Interviewer: This site, on a TNT antitoxin family protein from Mycobacteriaceae, sets a greasy strand with an open backbone edge beside a helix bearing an arginine. How can a binder cover the grease while satisfying the polar groups?

The target sequence is MSKPPTLSADVTGWARTAHYVTLIADDGDIQLRSETGTPTGYYIRRRGSDRLELTQTDDGDTEQPLLFVADIEVLERYLIGLFVL

The starting 64-residue minibinder is MSREEIERLAKEVARVFEKRGLKLYVPDVKTGEPLKASEDALIRFGENNPSHFKPFLYVLRELA

Here is the predicted structure of the unmutated complex.
Amino acid sequence: MSKPPTLSADVTGWARTAHYVTLIADDGDIQLRSETGTPTGYYIRRRGSDRLELTQTDDGDTEQPLLFVADIEVLERYLIGLFVL
Amino acid sequence: MSREEIERLAKEVARVFEKRGLKLYVPDVKTGEPLKASEDALIRFGENNPSHFKPFLYVLRELA
């Protein structure tokens, strides 16, 4: 059984400094939602045992894929890079 | 990012992920379908999405 994705407290803390709150959907998907009222957001979904998908929305509806990785730690580093840069 | 920076980063990402046996895919520029992140696929991704390619610098700091 595939495990739902989970983000470490360090990463969710970094997201908060960029004004994104971390929400867990009923199905276990993760949403990073802007606190500033912008429609920009990110979704993290498990698409298979070796595939985590990261998408971005700019309008709150349409999603564009950004990255697919097997390892949550790689995804976490990528997210830090998004928020720092 | 300059074209030269994109090419250097794409080469290093492809090398490091291959060396470590880590799976990485990037969306096809036209279709959005997951493509294996070869050097060429990463260059195309970086050329069309420089702001979403730059974070690989942070990924490499962990893996290199």

Designer: It begins by pairing its first strand with the target's strand and laying its third helix against the target's helix. Every structure and binding effect here is computed, not measured.

Interviewer: In the binder's third helix, S51 grazes target L82 and K54 rests on target L85. True or false: S51→W with K54→P would boost affinity.

Designer: False; predicted affinity stays level, so we keep the starting design. W51 still only grazes target L82, and P54 hardly reaches target L85. The extra bulk apparently finds little to cover.

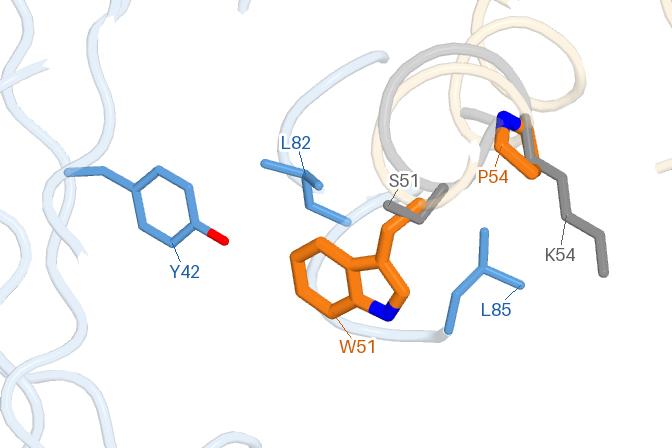
S51→W and K54→P near target Y42, L82 and L85, with old side chains gray, new ones orange and target residues blue. The close-ups each come from a single predicted structure, whose polar contacts are dashed; the discussion ignores those that don't recur across predictions.

Interviewer: V26, in the binder's first strand, brushes target F68. Is V26→Y an improvement or a regression?

Designer: A predicted regression. The tyrosine only skims target L66 and F68. Binder L22 gains packing, but L24, K54 and Y58 lose some, suggesting that the ring disturbs the fit.

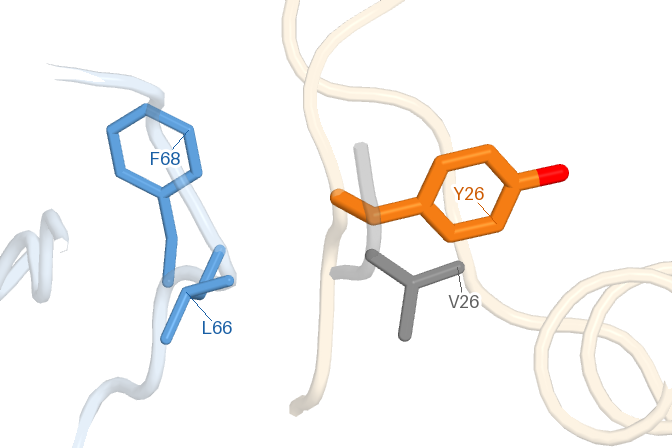
V26→Y beside target L66 and F68.

Interviewer: In the same strand, L24 sits against target L67. Does L24→Y strengthen binding?

Designer: No, modelled binding gets weaker. Y24 adds target V69, and binder L22 reaches target V74, but binder F17, K54 and Y58 lose contacts. A larger side chain here probably crowds its surroundings.

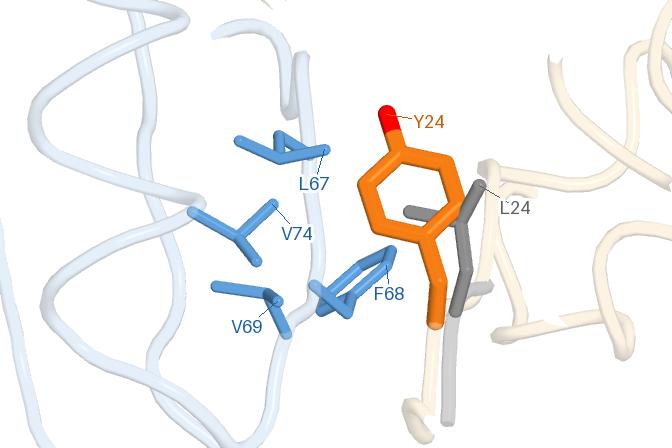
L24→Y with target L67, F68, V69 and V74.

Interviewer: Y58, in the binder's third helix, covers target G81, V84 and L85. True or false: Y58→E strengthens binding.

Designer: True, predicted binding improves, and this becomes the running best. E58 forms a salt bridge with target R77 and lies against I80 and G81 there. Pairing the charges plausibly outweighs the lost aromatic contact.

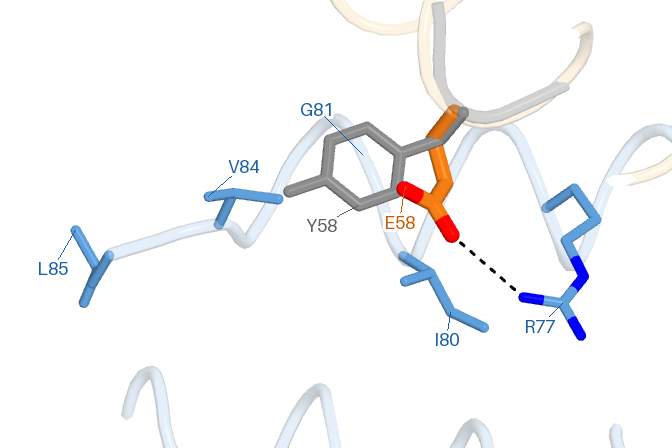
Y58→E with target R77, I80, G81, V84 and L85.

Interviewer: Binder loop residue L22 brushes target D71 and V74, while N49, in another loop, has no steady partner. Would L22→F, N49→Q and E58→L together boost affinity?

Designer: No, expected affinity goes down. F22 settles on target V74, Q49 grazes target L66, and L58 covers target G81 and L85. Both binder salt bridges to target R77, from E58 and E62, disappear. That may explain the decline, though no mutation is isolated.

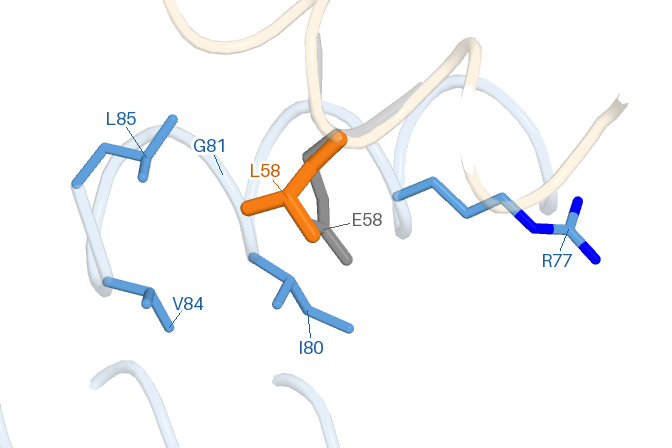
E58→L with target R77, I80, G81, V84 and L85.

Interviewer: F17, in the binder's first helix, leans on target V74. Is F17→Y an improvement or a regression?

Designer: A large regression in the prediction. Y17 hardly reaches target V74. The only addition is a hydroxyl, which presumably suits this nonpolar spot poorly.

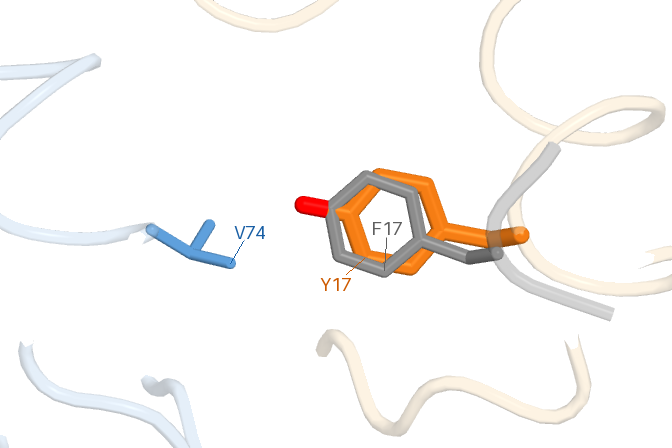
F17→Y beside target V74.

Interviewer: Binder strand residue P27 nestles against target P65, L66 and F68. Does P27→W, with N49→G in the loop, strengthen binding?

Designer: No, predicted binding gets far weaker, with no reliable placement of the binder. Tryptophan may overfill the proline's space, but glycine could also loosen the loop.

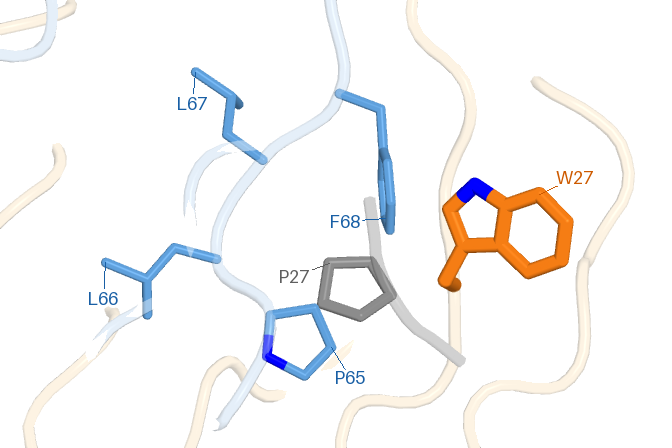
P27→W, laid onto the earlier design's pose, with target P65, L66, L67 and F68.

Interviewer: Binder Y25 rests on target F68, and their backbones hydrogen-bond. Terminal A64 has no lasting contact. True or false: Y25→W with A64→Q strengthens binding.

Designer: True, modelled binding improves, and both mutations join the running best. W25 keeps the backbone bond and spreads over target R51, F68 and V69, while binder K23 gains target A70. Q64 has no steady partner, so the broader ring is the likelier cause, though it is not tested alone.

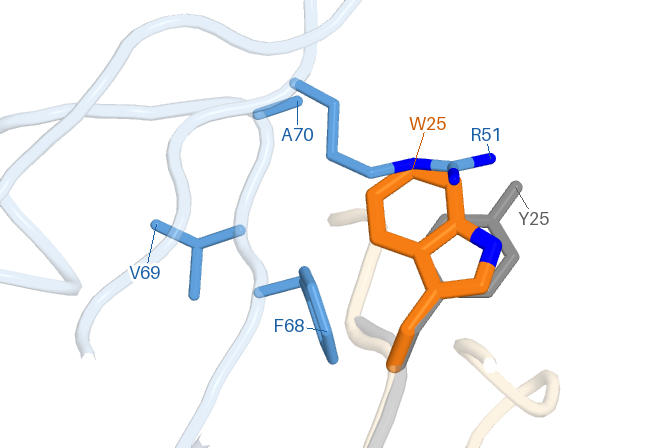
Y25→W with target R51, F68, V69 and A70.

Interviewer: Take that W25, and E58 with its bridge to target R77. True or false: W25→D with E58→W would boost affinity.

Designer: False; predicted affinity goes down. D25 keeps the backbone bond and bridges to target R51 but leaves V69. W58 covers target G81 and V84 but gives up R77. The new charge pair seemingly cannot repay the combined losses.

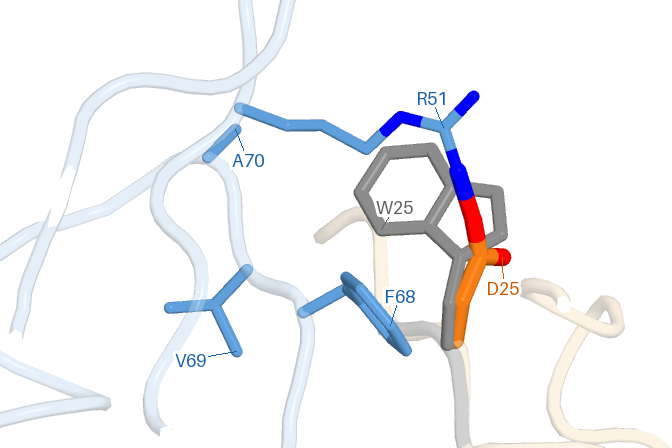
W25→D with target R51, F68, V69 and A70.

Interviewer: Back to binder L24, against target L67. Is L24→N an improvement or a regression?

Designer: A severe predicted regression, leaving no trustworthy bound structure. Asparagine is near leucine's size but polar. Together with the tyrosine mutant, this suggests the position needs both modest size and a nonpolar surface.

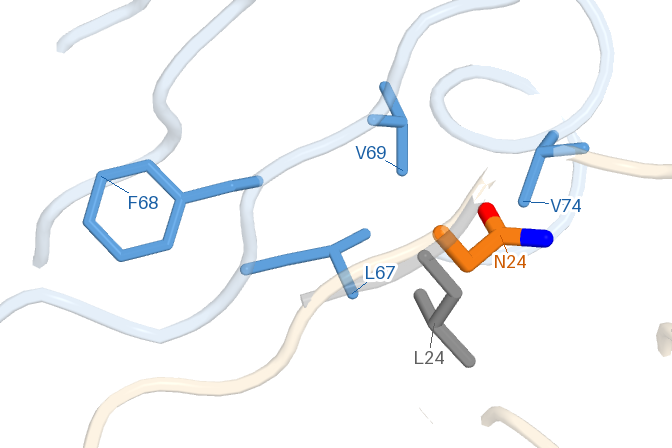
L24→N with target L67, F68, V69 and V74.

Interviewer: P34, in the binder's second strand, touches target R51 and F68. In its third helix, H52 hydrogen-bonds to target Q56 and Y78 and touches L66, while F56 lies on target L67 and Y78. Do P34→T, H52→F and F56→D strengthen binding?

Designer: No, computed binding gets much weaker, and the binder shifts. T34 loses target R51, F52 loses the bond to target Q56, and D56 holds no steady contact. A charge in that greasy patch is probably costly, but all three may contribute.

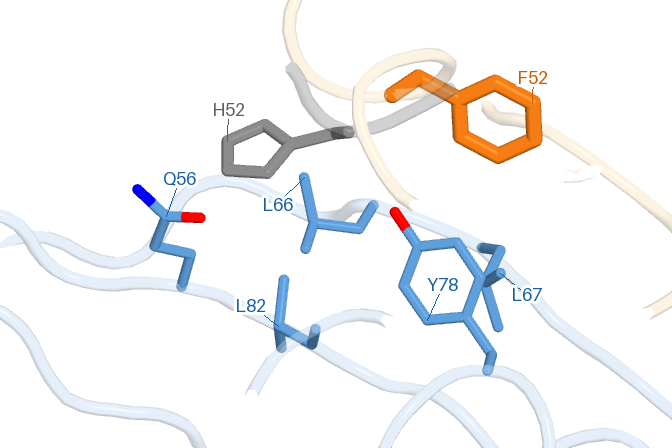
H52→F with target Q56, L66, L67, Y78 and L82.

Interviewer: Binder helix residues K11 and L60 have no steady target contact, while E62 touches target R77 and forms a salt bridge with it. True or false: K11→R, L60→V and E62→S strengthen binding.

Designer: True, predicted binding improves, and all three enter the running best. S62 hydrogen-bonds to target R77, including through backbone. Binder L63 now touches that arginine, and L22 meets target V74. R11 and V60 make no lasting contact. The helix end may seat better, but the credit cannot be divided.

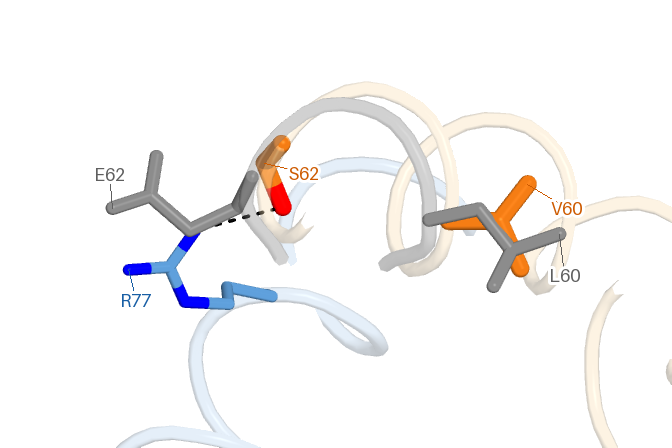
E62→S and L60→V, with target R77.

Interviewer: Neither V16, in the binder's first helix, nor N49 holds the target. Would V16→I with N49→Y boost affinity?

Designer: No, expected affinity stays level, so the running best stands. I16 gains no partner and Y49 grazes target Q64. Binder S62 loses its hydrogen bonds and L63 its contact with target R77, so these may be dispensable.

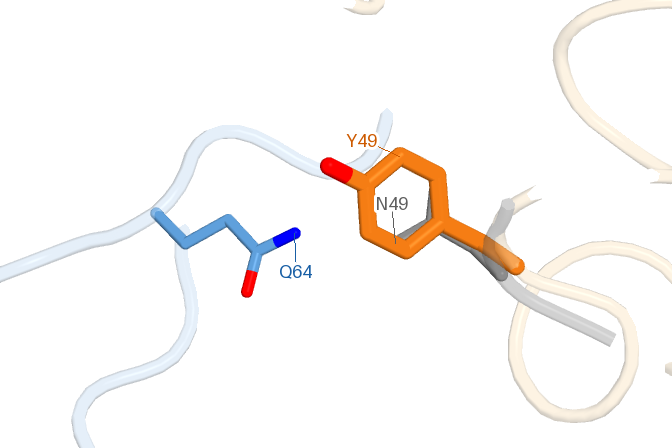
N49→Y near target Q64.

Interviewer: Binder P34 touches target R51 and F68, V59 sits on target R77 and Y78, and L63 on target R77. Is P34→G with V59→K and L63→Y an improvement or a regression?

Designer: A large predicted regression, with no credible docked arrangement. Lysine brings positive charge beside an arginine, glycine removes a rigid ring, and tyrosine adds bulk. Any could be responsible.

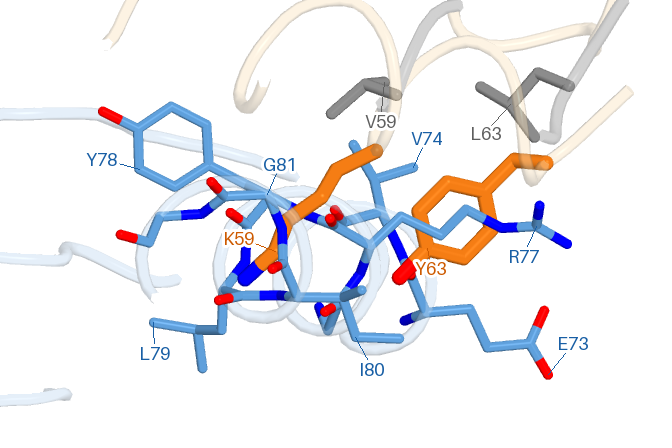
V59→K and L63→Y, laid onto the earlier design's pose, with target residues including V74, R77 and Y78.

Interviewer: Binder F56 covers target L67 and Y78, while S62 and L63 hold target R77. Do F56→A, S62→G and L63→T strengthen binding?

Designer: No, modelled binding gets far weaker. A56 scarcely reaches target Y78, G62 only brushes target R77, and T63 lets go. Since contacts at 62 and 63 were lost earlier without harm, I chiefly suspect the missing phenyl ring.

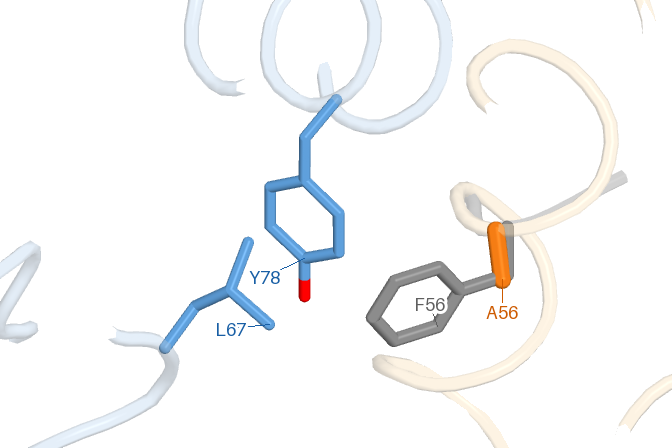
F56→A with target L67 and Y78.

Interviewer: Binder loop residue K23 touches target A70, F45 in the second helix grazes target L66, and L63 touches target R77. True or false: K23→E, F45→L and L63→M strengthen binding.

Designer: False; predicted binding is essentially unchanged, and we keep none. E23 skims target V69 and A70, while L45 and M63 have no steady partners. These positions look peripheral.

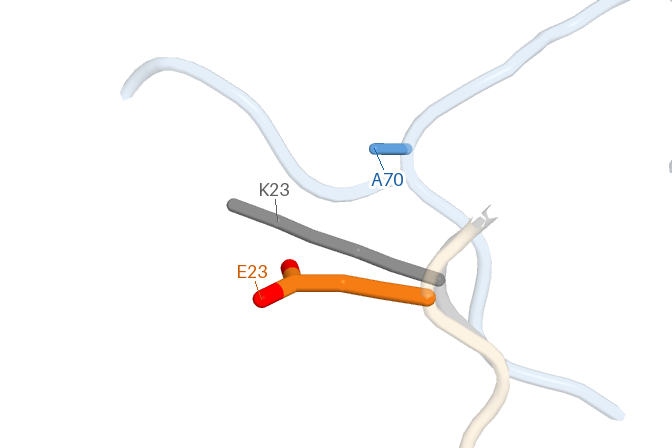
K23→E beside target A70.

Interviewer: In the running best, neither N49 nor K54 steadily touches the target. True or false: N49→Y with K54→R would boost affinity.

Designer: False; computed affinity stays level. Y49 brushes target Q64 and R54 finds no partner. Binder S62's hydrogen bonds and L63's contact again vanish without evident cost.

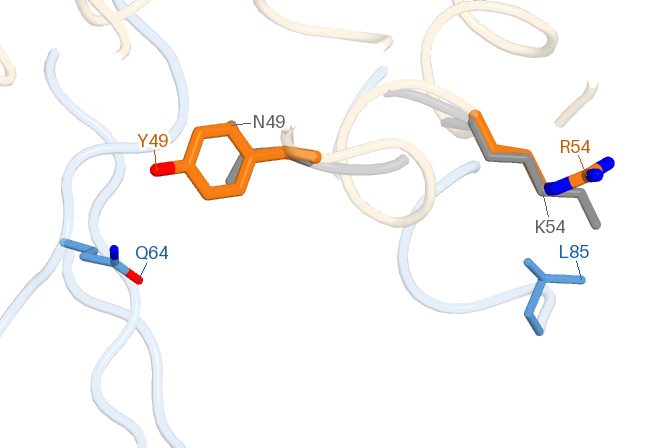
N49→Y and K54→R, with target Q64 and L85.

Interviewer: Which design is best overall?

Designer: The one carrying K11→R, Y25→W, Y58→E, L60→V, E62→S and A64→Q. It is predicted to bind far better than the start, with a confidently modelled interface.

Its sequence is MSREEIERLAREVARVFEKRGLKLWVPDVKTGEPLKASEDALIRFGENNPSHFKPFLEVVRSLQ

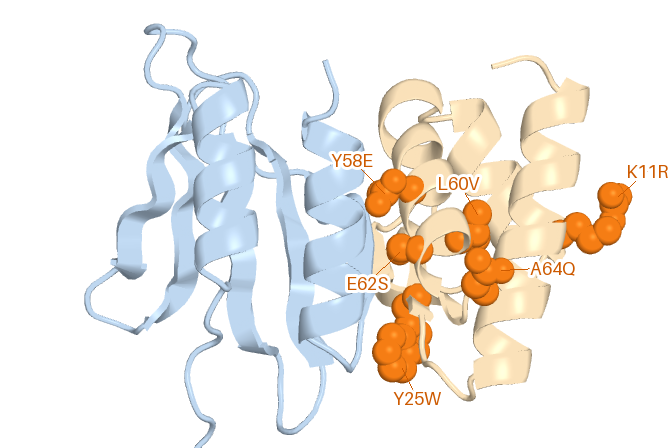
The final complex, with the target pale blue, the binder pale orange and side chains that differ from the start as orange spheres.

Interviewer: What does this target want from a binder?

Designer: Along the target's strand, the predictions favor backbone pairing with F68, a broad aromatic at binder position 25 and leucine at 24. Against target V74, they favor phenylalanine at binder 17.

On the target's helix, they favor glutamate at binder 58, near R77, although its salt bridge is absent from the final model. Serine at 62 is compatible. Evidence from combined mutations supports keeping binder F56 and V59 nonpolar, along with compact P27 and P34 and hydrogen-bonding H52.

The predictions argue against tyrosine at binder 17, 24 or 26, a polar residue at 24, and, less certainly, a small or charged one at 56. Above all, they favor keeping the greasy center closely covered and placing polar groups at its rim.